Q: The target is an acyl carrier protein from Bacteroidota: MEINAFLQNFADLLDDTDATLIKQETVFRDLDEWDSLTALSLIAMADEEYSVKLTGDDIKSSNSLNDIFEIIKNKG

The starting design is a 93-residue minibinder: NEEEDDEPDRSGIPAHIRLARNLAELRGRLARLRRAIARLRGQDRAANAAFLGELELHYRKAQESGRVRDMKRVLRLLAMVERMVARRLRAMQ

Co-folded model of the target and the binder:
């Protein structure tokens, strides 16, 4: 599992966000497109791309995209 | 853009006719997904039923707003959930 691939997969969930804003240190809740749909899309993407069951509690406990990446990596 | 709601695309079909067809198709997809989720068991069923509930709420919000970007987001998540449920059903067989 590789961080740049994860960042691209996350960016692909978005329609109107400049991909240059999607970095390891990005605080995902500060993104304009972040809402409950984006959170569910992230859970579905983790399942499809990494075979990992990411939970709402995992997202709640996280701040940056790197936090999510580490959770997925540790569960995988 | 409100002025473009009724303009035909490359197919020559007026925008309001395309919208009505898309909404009917979307309702059918949601109904089929609900039936597929009912075939799941345990936590997979419960989790996916919750996902469907959120999808349906956002679908209604997107219909009320009329914004294309809102409906596009709903459709993308719907496709992801459809694939996830299909994978879970195949794994049960």
């Amino acid at each position: 599992m590789e961080i740049n691939a994860f960042l691209q997969n996350f960016a692909d969930l978005l329609d109107d966000t400049d991909a240059t804003l999607i970095k390891q240190e990005t605080v995902f809740r500060d993104l304009d497109e972040w809402d409950s749909l984006t959170a569910l899309s992230l859970i579905a993407m983790a399942d499809e791309e990494y075979s990992v069951k990411l939970t709402g509690d995992d997202i709640k406990s996280s701040n940056s995209l790197n936090d999510i990446f580490e959770i997925i990596k540790n569960k995988g | 853009n409100e002025e473009e709601d009724d303009e035909p695309d490359r197919s020559g079909i007026p925008a309001h006719i395309r919208l009505a067809r898309n909404l009917a198709e979307l309702r059918g997809r949601l109904a089929r997904l609900r039936r597929a989720i009912a075939r799941l068991r345990g936590q997979d069923r419960a989790a996916n039923a919750a996902f469907l509930g959120e999808l349906e709420l956002h679908y209604r919000k997107a219909q009320e707003s009329g914004r294309v970007r809102d409906m596009k987001r709903v459709l993308r998540l719907l496709a992801m959930v459809e694939r996830m449920v299909a994978r879970r059903l195949r794994a049960m067989q």

Where do they meet?

A: Helices 2 and 3 of the binder cover a hydrophobic patch formed by the target's Leu37, Leu40, Ile43 and Ala44. Around it lie the target's Ser36, Thr38 and Ser41 and an acidic rim that includes Asp15, Asp35, Asp47 and Glu48. All structures and outcomes here are computed, and only experiments could confirm them.

Q: What happens on swapping the binder's arginine 73 to leucine and arginine 76 to tryptophan?

A: Arg73 forms a salt bridge with the target's Asp35, hydrogen-bonds to Thr38 and rests against Leu37. Arg76 pairs with the target's Asp15, touches Leu13 and hydrogen-bonds to its backbone. The candidate ranks far worse. It has no reliable pose, and the effects of the two swaps cannot be separated here.

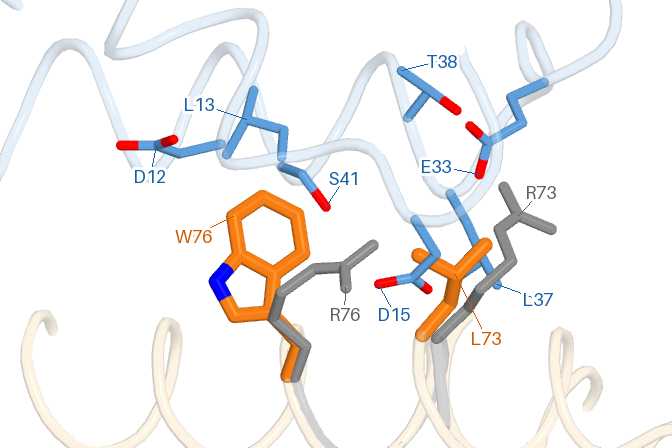
Arginine 73 to leucine and arginine 76 to tryptophan, overlaid on the earlier pose, with old side chains gray, new ones orange and target residues, including Leu13, Asp15 and Leu37, blue. Here and below, any dashes link polar atoms that lie close in one sampled model; the text goes by what most predictions agree on, which may be fewer bonds.

Q: How about histidine 58 to isoleucine with arginine 73 to histidine?

A: His58 hydrogen-bonds to the target's Ser36 and shares Leu37 with the binder's Arg73. This pair also ranks far worse, with no dependable placement. Isoleucine cannot make the hydrogen bond, and a short, mostly neutral histidine is probably a poor partner for the target's Asp35.

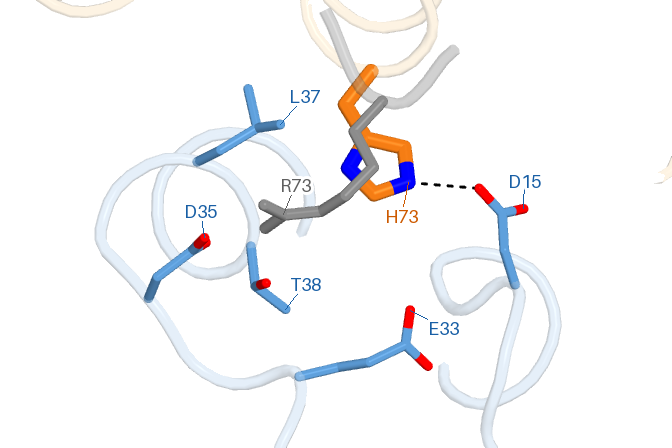
Arginine 73 to histidine, near the target's Asp35, Leu37 and Thr38.

Q: And arginine 76 to lysine with methionine 84 to phenylalanine?

A: Arg76 engages the target's Leu13 and Asp15, while Met84 lies against its Asp47. The result is far worse, and the pose too uncertain to interpret. Lysine keeps the charge, so shape or hydrogen bonding may be responsible.

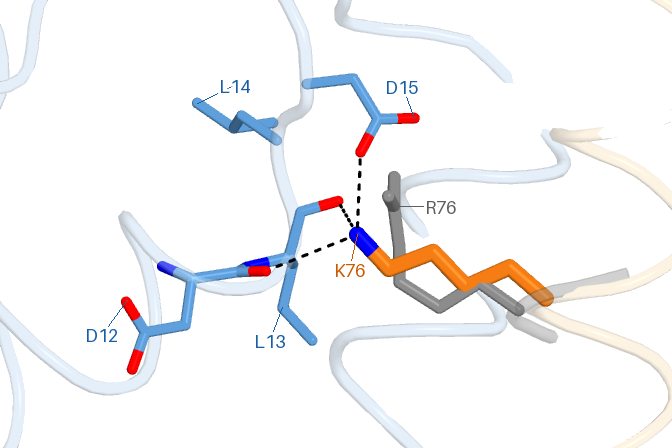
Arginine 76 to lysine, beside the target's Leu13 and Asp15.

Q: What does valine 74 to phenylalanine do?

A: Val74 only grazes the target's Leu37. The ranking stays about the same, so the start remains the working design. The ring finds no lasting contact, which may explain the indifference. Nearby, the binder's Val81 replaces Glu54 against the target's Leu40.

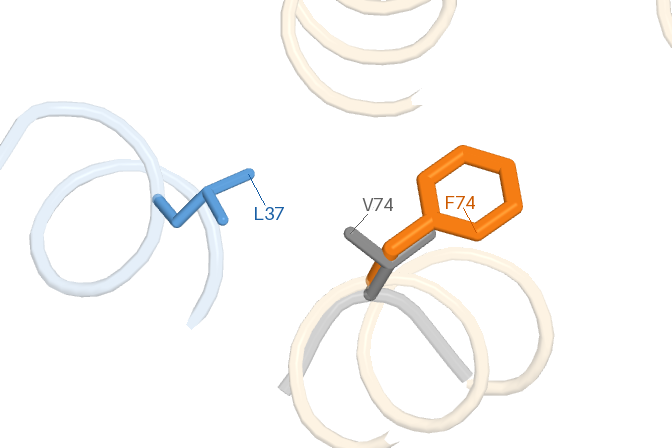
Valine 74 to phenylalanine, with the target's Leu37.

Q: What about arginine 73 to glutamate?

A: Arg73 is the partner of the target's Asp35 and Thr38, and this candidate ranks far worse. Glu73 still touches the target's Leu37, but loses the polar links and sits near Asp15, where repulsion is likely. Other contacts shift too, and the binder's Arg76 loses its backbone hydrogen bond to the target.

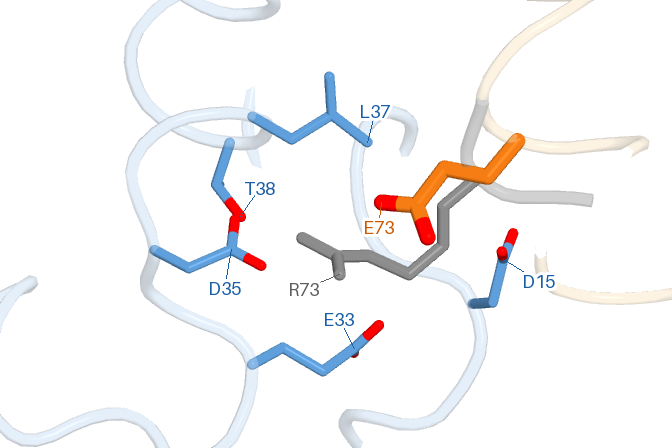
Arginine 73 to glutamate, among the target's Asp15, Asp35 and Leu37.

Q: On helix 2, how do glutamate 54 to glutamine and histidine 58 to methionine fare?

A: Glu54 leans on the target's Leu40, and His58 meets its Ser36 and Leu37. Together the swaps rank far worse. Both leucine contacts survive, but the hydrogen bond to Ser36 disappears. That is a plausible cause, though neither swap is tested alone.

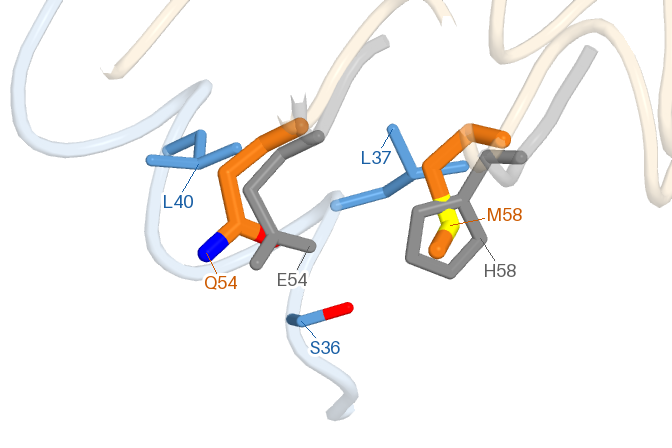
Glutamate 54 to glutamine and histidine 58 to methionine, by the target's Ser36, Leu37 and Leu40.

Q: And arginine 73 to leucine by itself?

A: The arginine touches the target's Asp35, Leu37 and Thr38. Replacing it is enough to rank far worse, leaving no trustworthy pose. Leucine could offer hydrophobic contact, so the arginine's charged tip appears to be what is missed.

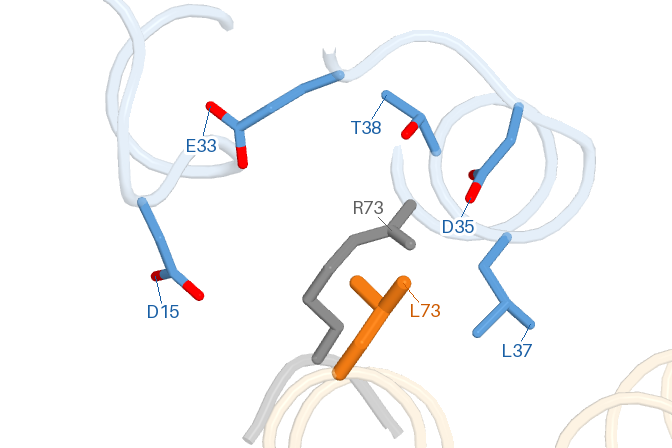
Arginine 73 to leucine, near the target's Asp35, Leu37 and Thr38.

Q: What of arginine 73 to aspartate?

A: The same contacts are at stake, and the outcome is again far worse. Asp73 keeps only the packing against the target's Leu37 and brings negative charge close to Asp15. As with glutamate, an acid seems ill suited to this acidic neighborhood.

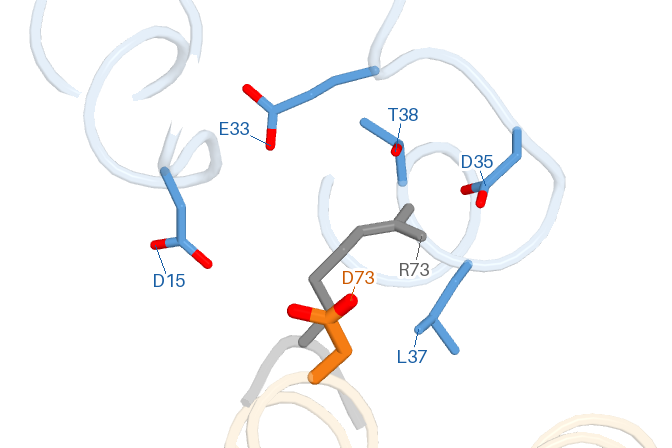
Arginine 73 to aspartate, with the target's Asp15, Asp35 and Leu37.

Q: How does arginine 76 to tryptophan do alongside arginine 88 to tyrosine?

A: Arg76 holds the target's Leu13 and Asp15. Arg88 pairs with the target's Asp47, close to the like charge of Lys53. This candidate ranks worse. Tryptophan merely rests on Leu13, while tyrosine hydrogen-bonds to Asp47 and lies against it and Lys53. Those contacts may not repay the lost salt bridges.

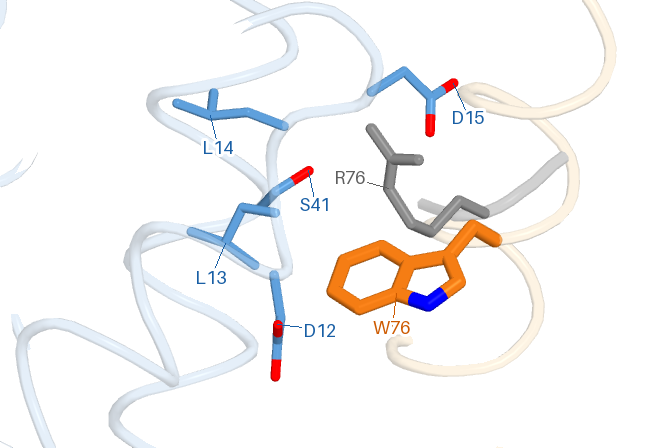
Arginine 76 to tryptophan, beside the target's Leu13 and Asp15.

Q: What about histidine 58 to valine with methionine 80 to leucine?

A: His58 meets the target's Ser36 and Leu37, and Met80 spans its Leu13, Ala44 and Met45. The ranking is worse. Of those partners, valine retains only Leu37 and leucine only Ala44. The missing bond to Ser36 is again a suspect, though either swap could contribute.

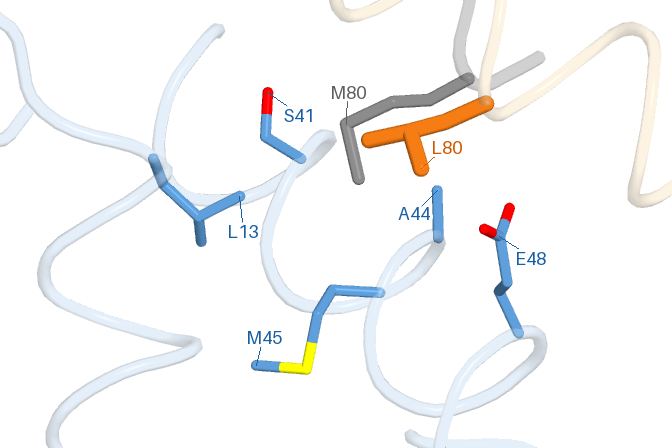
Methionine 80 to leucine, near the target's Leu13, Ala44 and Met45.

Q: And arginine 87 to leucine?

A: Arg87 makes a salt bridge with the target's Asp47 and lies along Glu48. With leucine there, the design ranks far worse. The new side chain has no stable partner, suggesting that this acidic edge calls for reach and positive charge.

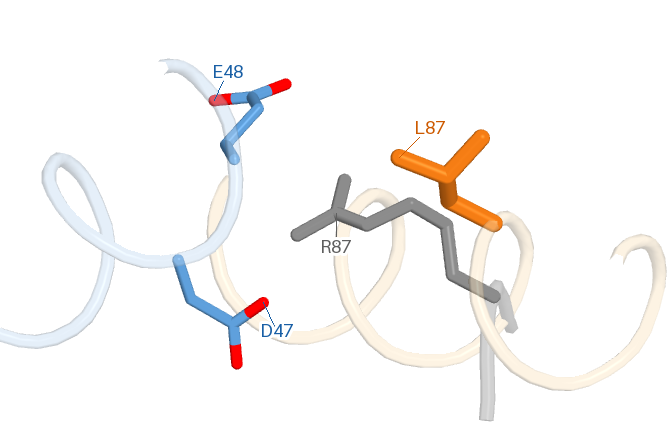
Arginine 87 to leucine, facing the target's Asp47 and Glu48.

Q: What comes of arginine 73 to lysine with arginine 87 to glutamine?

A: These arginines pair with the target's Asp35 and Asp47, respectively. The candidate comes out far worse. Lysine preserves the old contacts and adds a hydrogen bond to the backbone of the target's Glu33, whereas glutamine holds nothing steadily. That points toward position 87, without showing that lysine is harmless.

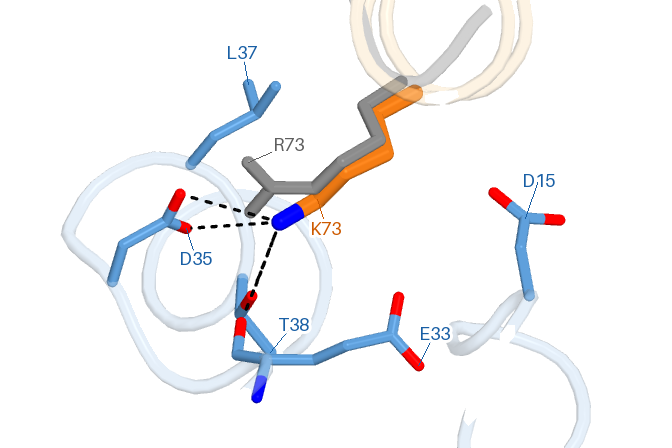
Arginine 73 to lysine, among the target's Glu33, Asp35 and Thr38.

Q: How about leucine 77 to phenylalanine with arginine 83 to tyrosine?

A: Leu77 nestles against the target's Leu37, Leu40 and Ser41, and Arg83 pairs with its Glu48. This combination ranks far worse. Phenylalanine loses Leu40, tyrosine makes no persistent contact, and the binder's hold on the target's Leu13 thins. Crowding by the ring at 77, the lost salt bridge or both could explain it.

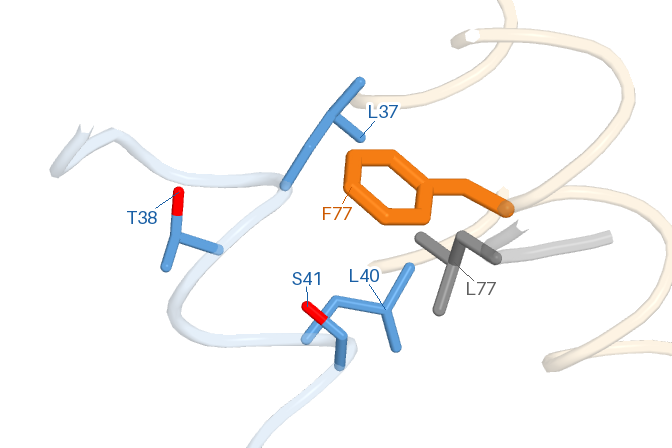
Leucine 77 to phenylalanine, by the target's Leu37, Leu40 and Ser41.

Q: And leucine 77 to glutamate?

A: Leu77 sits over the target's Leu37 and Leu40, in the middle of the site. Glutamate ranks far worse and yields no credible pose. Burying a charge against those leucines is probably costly.

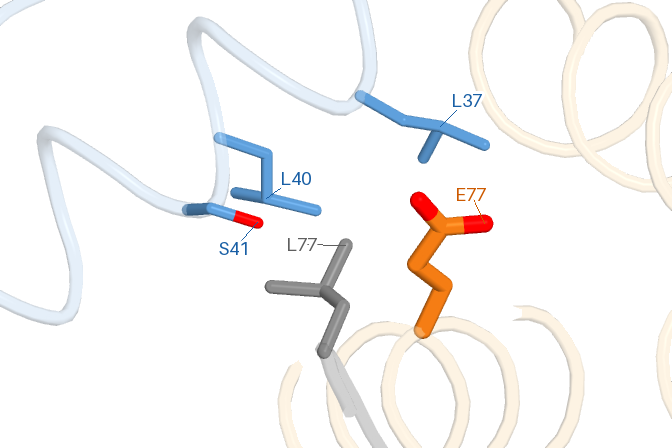
Leucine 77 to glutamate, with the target's Leu37, Leu40 and Ser41.

Q: What happens with glutamate 54 to valine and methionine 80 to alanine?

A: Glu54 touches the target's Leu40, and Met80 its Leu13, Ala44 and Met45. This candidate ranks better and becomes the working design. Val54 fits against the target's Ser36, Leu37 and Leu40, while Ala80 just brushes Ala44. The binder's Val81 also reaches Leu40, though Arg76 loses its backbone hydrogen bond to Leu13. Trading an acid for a hydrophobic group beside the leucines plausibly helps, but the gain belongs to the pair.

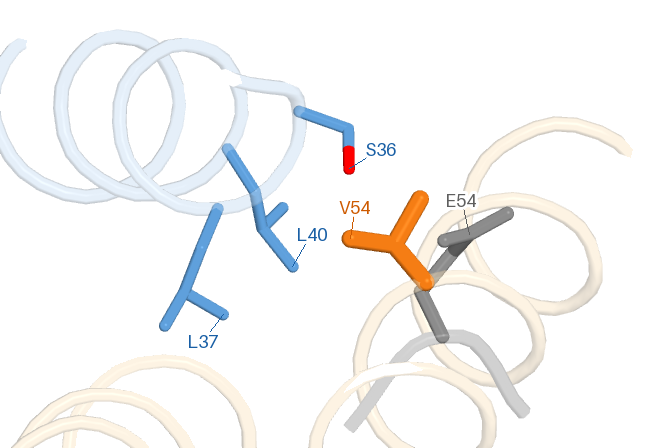
Glutamate 54 to valine, beside the target's Ser36, Leu37 and Leu40.

Q: From there, what about phenylalanine 51 to leucine with arginine 87 to asparagine?

A: Phe51 covers the target's Leu40 and Ile43, and Arg87 engages its Asp47 and Glu48. The pair ranks worse than the new working design. Leucine keeps the ring's partners, but asparagine has no regular contact, so the lost salt bridge is the likelier cause.

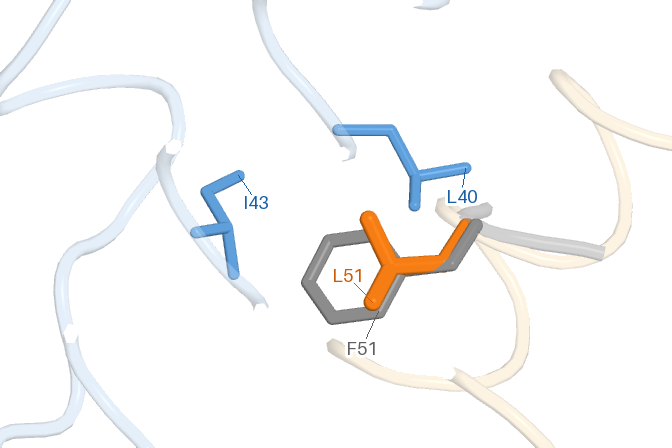
Phenylalanine 51 to leucine, near the target's Leu40 and Ile43.

Q: And arginine 87 to alanine alone?

A: Arg87 again starts against the target's Asp47 and Glu48. The swap ranks far worse. Alanine engages neither, and the binder's Arg88 no longer rests against the target's Lys53. As with leucine, giving up the charge pairing appears expensive.

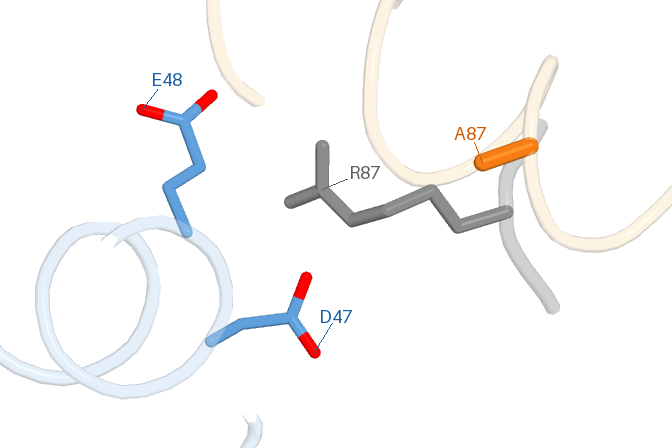
Arginine 87 to alanine, facing the target's Asp47 and Glu48.

Q: What does leucine 77 to valine do?

A: Leu77 contacts the target's Leu37, Leu40 and Ser41. Valine ranks better and is carried forward. It keeps the same partners, and the binder's Arg76 regains its hydrogen bond to the backbone of the target's Leu13. Perhaps the smaller side chain lets helix 3 settle more comfortably.

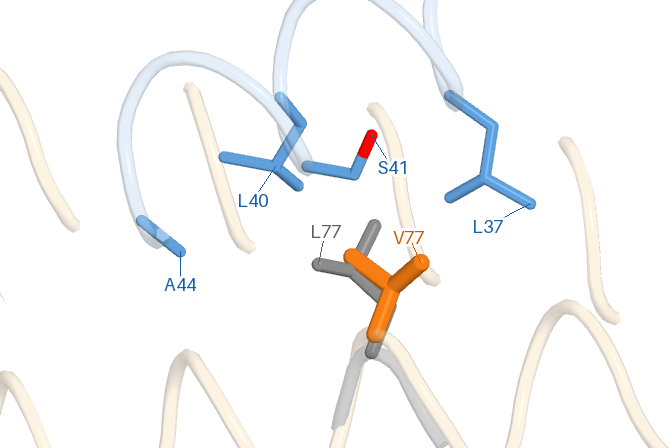
Leucine 77 to valine, by the target's Leu37, Leu40 and Ser41.

Q: How about arginine 69 to glutamine with arginine 76 to phenylalanine?

A: Arg69 pairs with the target's Asp16, and Arg76 with its Asp15 and the Leu13 backbone. The ranking is essentially unchanged, so the working design stays. Glutamine hydrogen-bonds to Asp15, while phenylalanine finds no consistent partner. The contacts do not explain why losing these salt bridges costs so little.

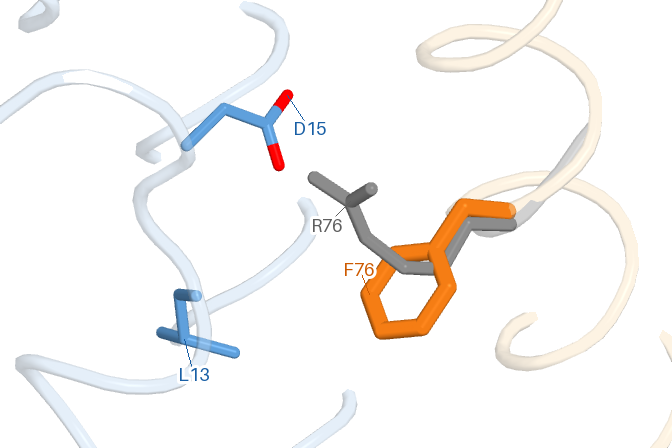
Arginine 76 to phenylalanine, beside the target's Leu13 and Asp15.

Q: Which design ranks best overall?

A: The one combining glutamate 54 to valine, leucine 77 to valine and methionine 80 to alanine. It ranks far better than the start, and its interface is predicted with confidence. Its sequence is: NEEEDDEPDRSGIPAHIRLARNLAELRGRLARLRRAIARLRGQDRAANAAFLGVLELHYRKAQESGRVRDMKRVLRVLAAVERMVARRLRAMQ

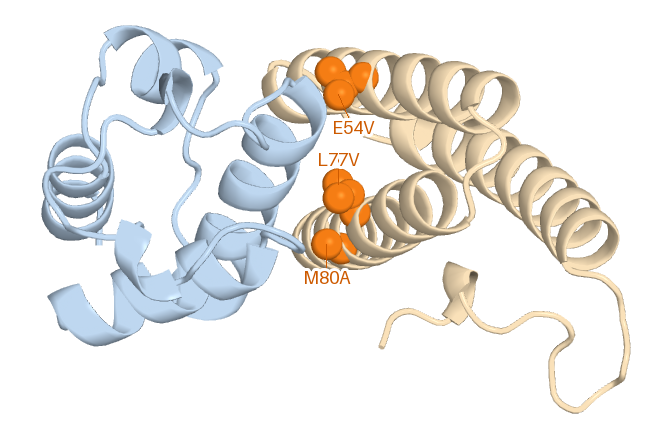
The final complex, with the target pale blue, the binder pale orange and the side chains that differ from the start as orange spheres.

Q: What does this target want from a binder?

A: The predictions favor a compact hydrophobic center over the target's Leu37 and Leu40, supplied by the binder's Val54 and Val77 alongside Phe51, Leu55 and Val81. Valine beats leucine at 77, while Val54 and Ala80 are supported only as a pair. His58, which hydrogen-bonds to the target's Ser36, looks worth keeping, although it is never swapped alone.

At the rim, they favor long, positive side chains, most clearly the binder's Arg73 facing the target's Asp35 and Thr38, and Arg87 facing its Asp47 and Glu48. The case for Arg69 and Arg76 is weaker, since they can be replaced together with little change, and position 74 tolerates a ring. The predictions argue against acids at 73 or 77, neutral replacements at 73 or 87 and, less certainly, a bulky ring at 77.